Client: The target is the nickel uptake substrate-specific transmembrane region from Bremerella.

Target sequence: MRYMIVLAICICGCAESASDGPSRYQISGEVLLNGKPVVAGTVQFEPDASQGNRGPMAIAEIHEGRYETDYGKGVVGGPQKIIIEAFDGNGEPGTSTMLGRPIPGGPFRTRADIPKENGTFDISVQS

Starting minibinder: DDDDYFDFDDFRRYYARLYGRDRGRRISYRDFLDFVDSQWDPETARRYRRRLRRYYRRHPEEFAQ

Consultant: All the structures and binding outcomes here are computed predictions, and none has been measured.

Client: The first step makes binder mutations F11->P and R21->K. F11, in helix 1, rests against target M57, while loop residue R21 has no stable partner. What happens?

Consultant: It ranks worse than the start, with no reliable placement on the target. Proline removes the aromatic ring and may disrupt the helix, though the two mutations aren't separated.

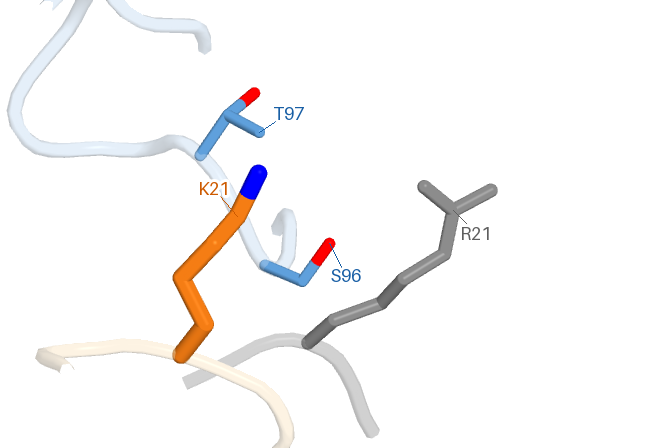
R21->K laid onto the earlier pose, with the old side chain gray, the new one orange, and target S96 and T97 blue. Each close-up shows one of several predicted models, with close polar atoms joined by dashes; only those that persist from model to model count as bonds in the text.

Client: What about R17->N with D41->N? R17, in helix 1, touches target T42 and L99 and forms a salt bridge with E61. Loop residue D41 pairs with target K81.

Consultant: This also ranks worse, and its pose is uncertain. Neutral asparagine can preserve neither salt bridge, which may be the cost.

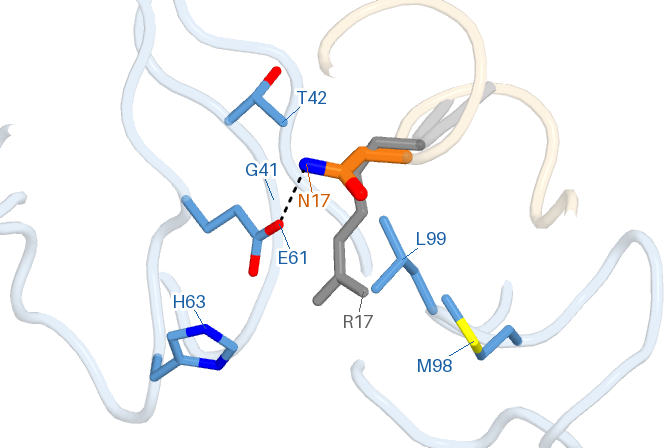
R17->N near target T42, E61 and L99.

Client: And L18->V with T44->R? L18, in helix 1, meets target E85 and F87. T44, in helix 3, touches target E46 and hydrogen-bonds to K81.

Consultant: The pair ranks worse, without a dependable pose. Valine has less reach, and arginine might be repelled by target K81.

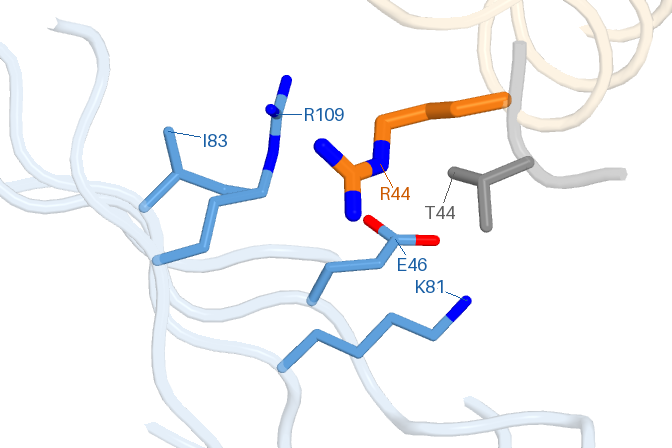
T44->R near target E46, K81, I83 and R109.

Client: Next come Y5->S and D7->I, in the opening loop. Y5 lies against target P22, G55 and P56, and D7 pairs with target K73.

Consultant: The design ranks worse and cannot be placed with confidence. Losing both a broad ring and a charge pair plausibly loosens that loop's hold.

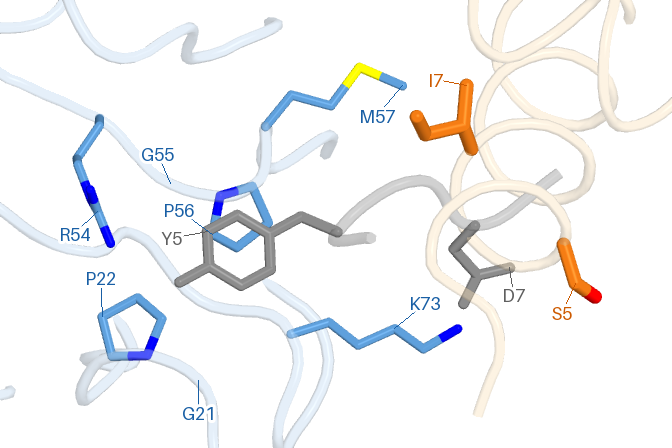
Y5->S and D7->I laid onto the earlier pose, near target P22, G55, P56 and K73.

Client: How do Q39->V and D41->T fare? Q39, in helix 2, hydrogen-bonds to target E85 and has a backbone hydrogen bond with R109. D41 pairs with target K81.

Consultant: They rank worse, leaving the pose unclear. Branched valine suits helices poorly and threonine cannot keep the salt bridge, so either could be responsible.

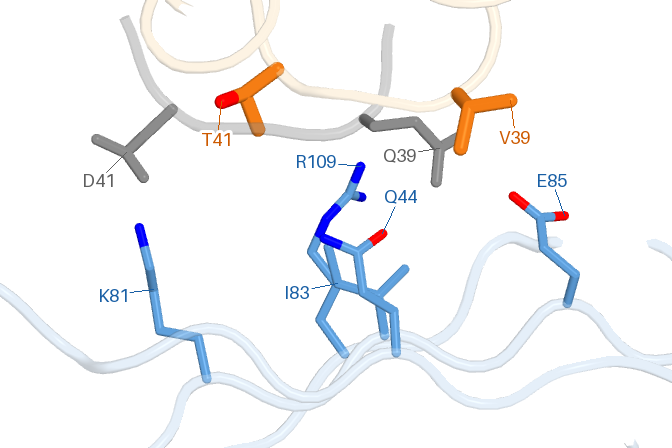
Q39->V and D41->T near target K81, E85 and R109.

Client: Suppose that glutamine changes by Q39->E, alongside Y48->F. Y48, in helix 3, touches target M57 and E46 and hydrogen-bonds to the latter.

Consultant: It ranks about the same, so the start remains the best design so far. E39 keeps the backbone bond but sits near the like charge of target E85. F48 keeps the packing without the hydrogen bond. Binder W40 and R51 gain contacts with target E46, perhaps compensating.

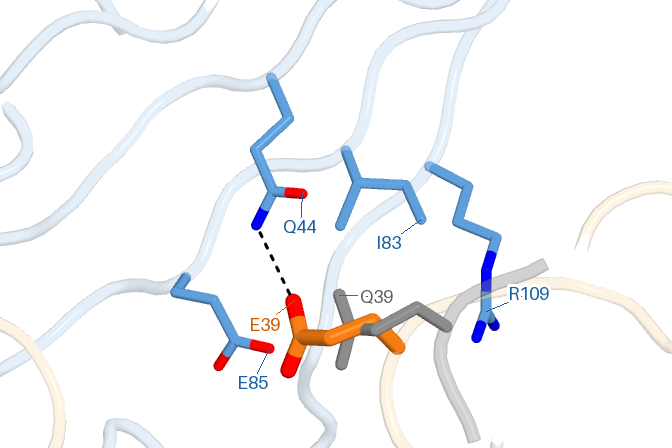
Q39->E near target E85 and R109.

Client: What of R17->L with Q39->F? These replace the residues that form a salt bridge with target E61 and a hydrogen bond with target E85.

Consultant: This ranks better, and both mutations carry forward. L17 lies against target T42 and E61, and F39 against target E85, while binder D10 loses its packing with target K73. Nonpolar contact with the glutamates' carbon stems may outweigh exposed polar bonds, but neither mutation can take sole credit.

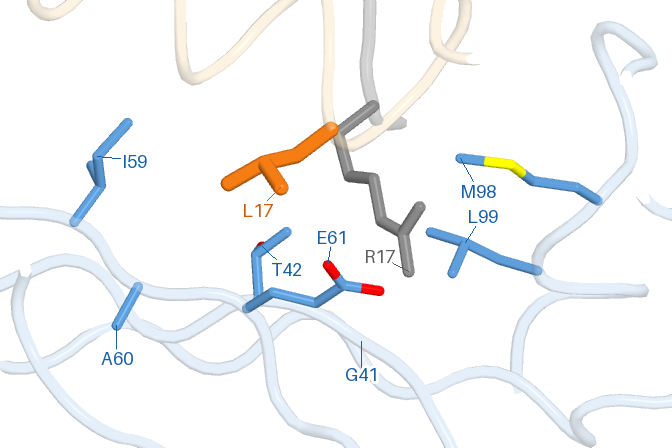
R17->L near target T42, E61 and L99.

Client: On that design, what do D22->L and Y48->S do? Loop residue D22 has no lasting target contact, and Y48 still touches and hydrogen-bonds to target E46.

Consultant: The ranking is essentially unchanged, and neither is kept. Neither new residue holds a target contact, while binder D10 now packs against target K73 and binder W40 against target I83. The ring at position 48 appears dispensable here.

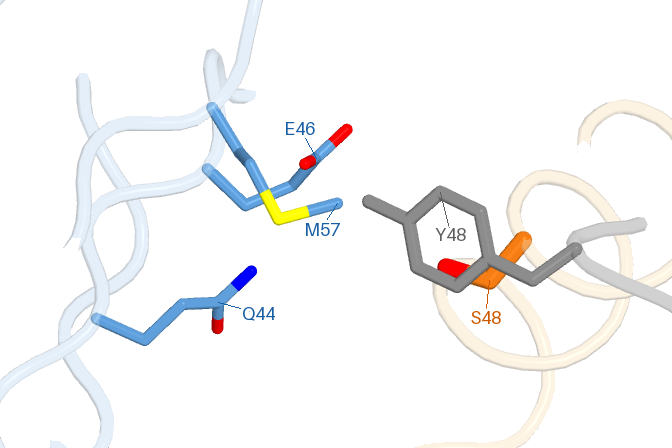
Y48->S near target Q44, E46 and M57.

Client: And D22->L with Y48->R, replacing the same tyrosine beside target E46?

Consultant: That ranks worse, with no trustworthy pose. Only position 48 differs from the previous step, which points to arginine. A salt bridge with target E46 might have been expected, so the contacts don't explain the drop.

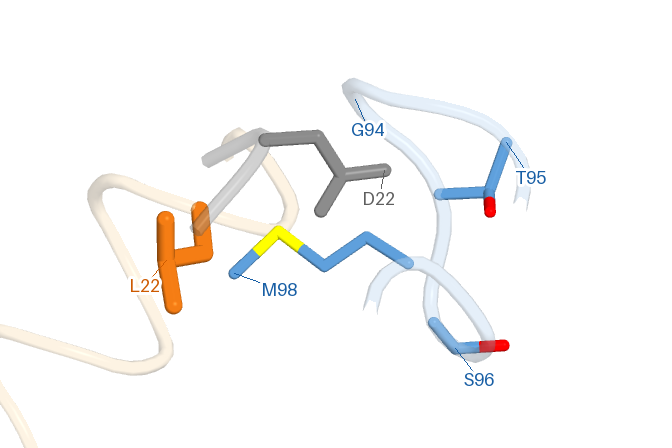
D22->L laid onto the earlier pose, near target T95, S96 and M98.

Client: The next step pairs Y5->F with R21->K. Y5 covers target P22, G55 and P56, and R21 still lacks a regular partner.

Consultant: It ranks better and becomes the best design so far. F5 keeps those contacts and adds target R54, while K21 reaches target T95 and S96. Binder Y14 trades target T42 for M57, and binder F39 and D10 gain packing with target I83 and K73, respectively. The broader contact may explain the gain.

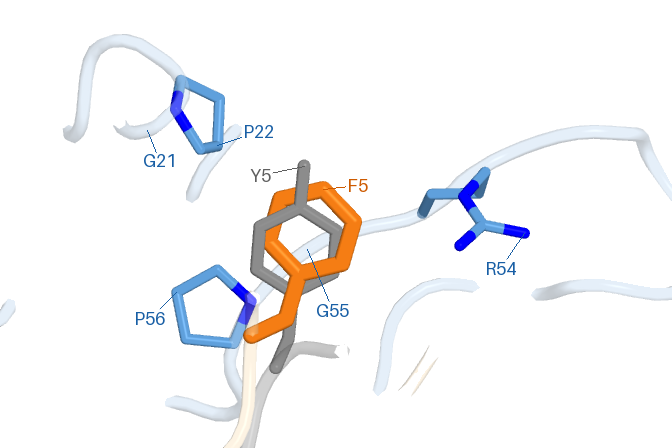
Y5->F near target P22, R54, G55 and P56.

Client: How about F11->V and K21->H? F11 touches target M57, and K21 has those contacts with target T95 and S96.

Consultant: The result ranks worse. V11 only grazes target M57, and H21 has no steady partner. Binder L18 gains target F87, but the packing just added by binder D10, Y14 and F39 disappears. Both replacements may simply have too little reach.

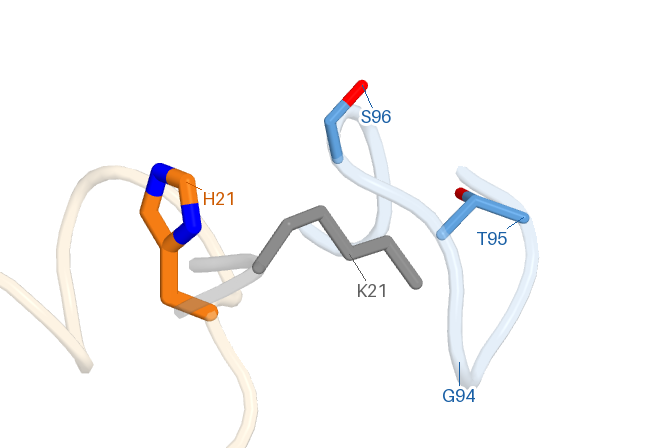
K21->H near target G94, T95 and S96.

Client: Then T44->S with E62->R? T44 contacts target E46 and K81, while E62, in the binder's tail, has no consistent contact.

Consultant: This ranks far worse, and no pose is convincing. Serine keeps the hydroxyl but loses a methyl group that may support packing. The charge reversal could also disturb the binder, so the cause is unresolved.

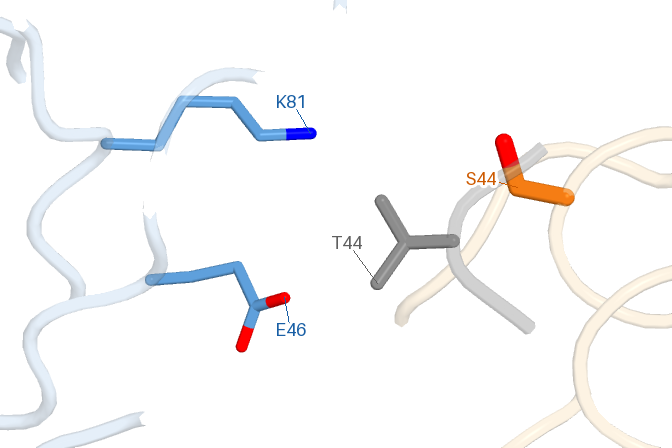
T44->S laid onto the earlier pose, near target E46 and K81.

Client: What follows from D7->M and F39->L? D7 pairs with target K73. F39 meets target I83 and E85 and has the backbone bond with R109.

Consultant: They rank far worse, with the placement uncertain. Methionine cannot form the salt bridge, and leucine lacks the flat ring. Either loss might matter.

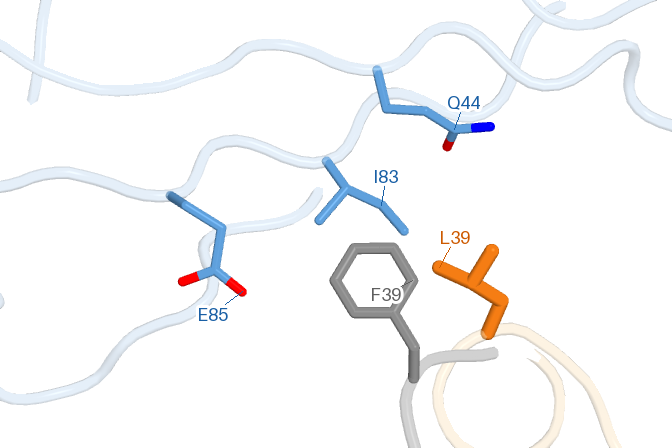
F39->L laid onto the earlier pose, near target Q44, I83 and E85.

Client: Now consider F5->Y with D10->E. F5 lies over target P22, R54, G55 and P56. D10, in helix 1, touches target K73 and forms a salt bridge with it.

Consultant: This ranks far better, and both are kept. Y5 and E10 retain those contacts, although E10 approaches the like charge of target D70. Binder F11 and Y14 lose target M57, and binder K21 loses target T95, so the contacts don't readily explain the gain. Glutamate's extra length may improve the salt bridge. With tyrosine restored, phenylalanine at position 5 is evidently not required.

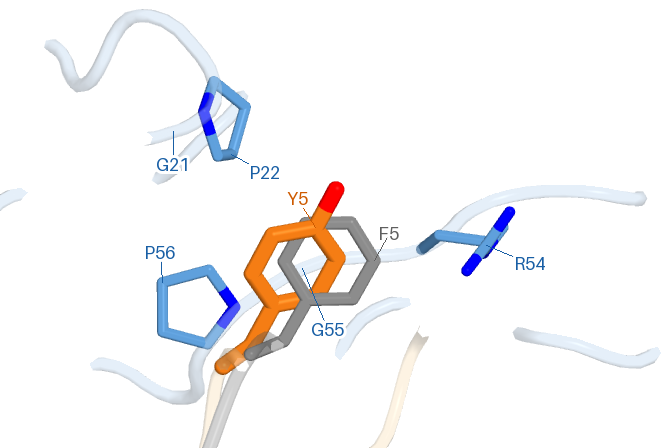
F5->Y near target P22, R54, G55 and P56.

Client: What about Y14->I and W40->L? Y14, in helix 1, touches target Q44 and I59. Loop residue W40 rests on target Q44 and hydrogen-bonds to it.

Consultant: The pair ranks far worse. I14 contacts target T42 and I59, while L40 merely brushes target Q44, I83 and R109, and neighbouring contacts shift. Stripping both rings and a hydrogen bond from around target Q44 is the likely cost.

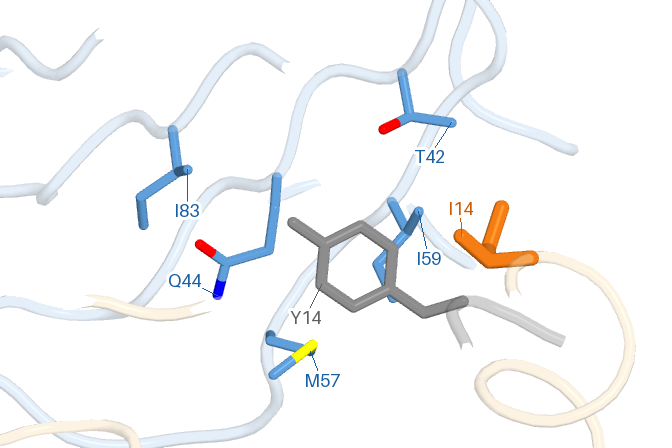
Y14->I near target T42, Q44 and I59.

Client: And L17->H with R23->V? L17 sits against target T42 and E61, and loop residue R23 has no settled partner.

Consultant: Far worse is how this ranks, too. H17 touches and hydrogen-bonds to target E61 but leaves T42, and binder R13 loses target I59. Binder F11 and R51 gain target M57 and E46, respectively. Leucine's nonpolar fit may be worth more than the new bond, though R23->V could contribute.

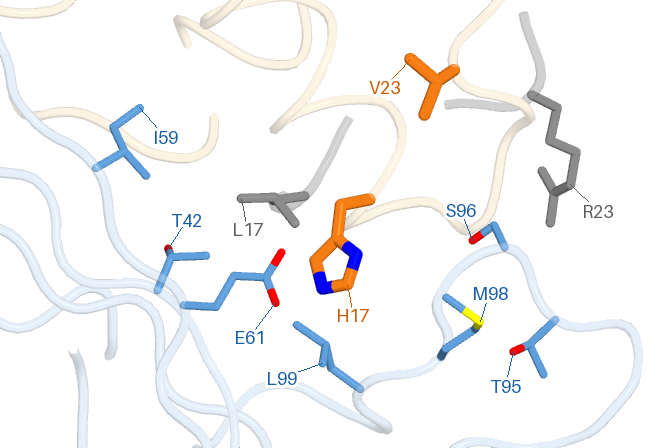
L17->H and R23->V near target T42, E61, T95 and S96.

Client: How do R13->V and Y19->N do, both in helix 1? R13 touches target I59 and forms a salt bridge with D70. Y19 has no stable target contact.

Consultant: They rank far worse. V13 loses both partners and N19 only skims target S96, despite added packing by binder Y14, L18 and F39. The lost salt bridge is a plausible cause, though Y19 may also support the binder's fold.

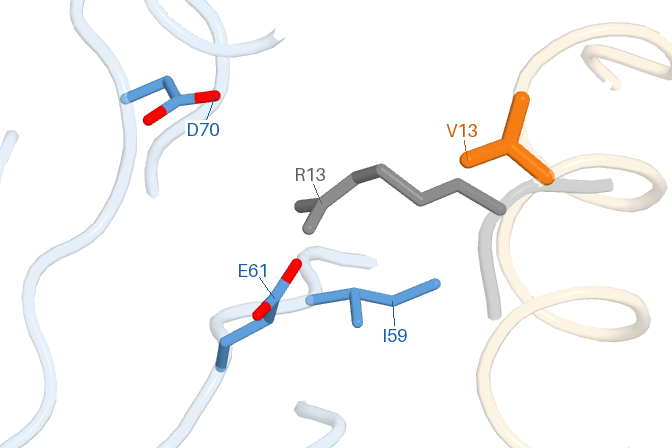
R13->V near target I59, E61 and D70.

Client: Which design is best overall?

Consultant: The one from the F5->Y and D10->E step, which ranks far better than the start and has a confidently predicted interface. Its net mutations are D10->E, R17->L, R21->K and Q39->F.

Final sequence: DDDDYFDFDEFRRYYALLYGKDRGRRISYRDFLDFVDSFWDPETARRYRRRLRRYYRRHPEEFAQ

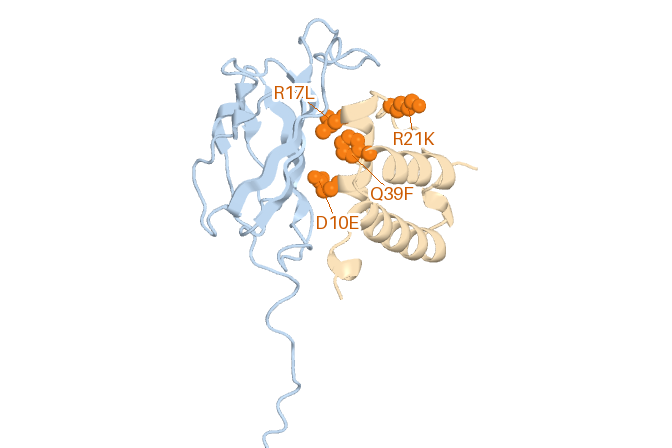
The final complex, with the target pale blue, the binder pale orange, and side chains that differ from the start as orange spheres.

Client: So what does this target want from a binder?

Consultant: The predictions favor aromatic and nonpolar packing: a ring at binder position 5 over target P22 and R54 to P56, binder Y14 and W40 around target Q44, leucines at 17 and 18 against target T42, E61 and E85, and phenylalanine at 39 on target I83.

They also favor complementary polar partners: binder D7 and E10 for target K73, binder R13 for target D70, binder D41 and T44 for target K81, and binder R47 for target E46. Lysine at 21 accompanies a gain, and position 48 tolerates phenylalanine or serine.

Because the mutations come in pairs, most individual preferences are inferences. Still, the predictions argue against shrinking the rings at binder positions 5, 14, 39 and 40, removing the charges at 7, 13 and 41, or placing proline or valine at 11, asparagine or histidine at 17, or arginine at 44 or 48.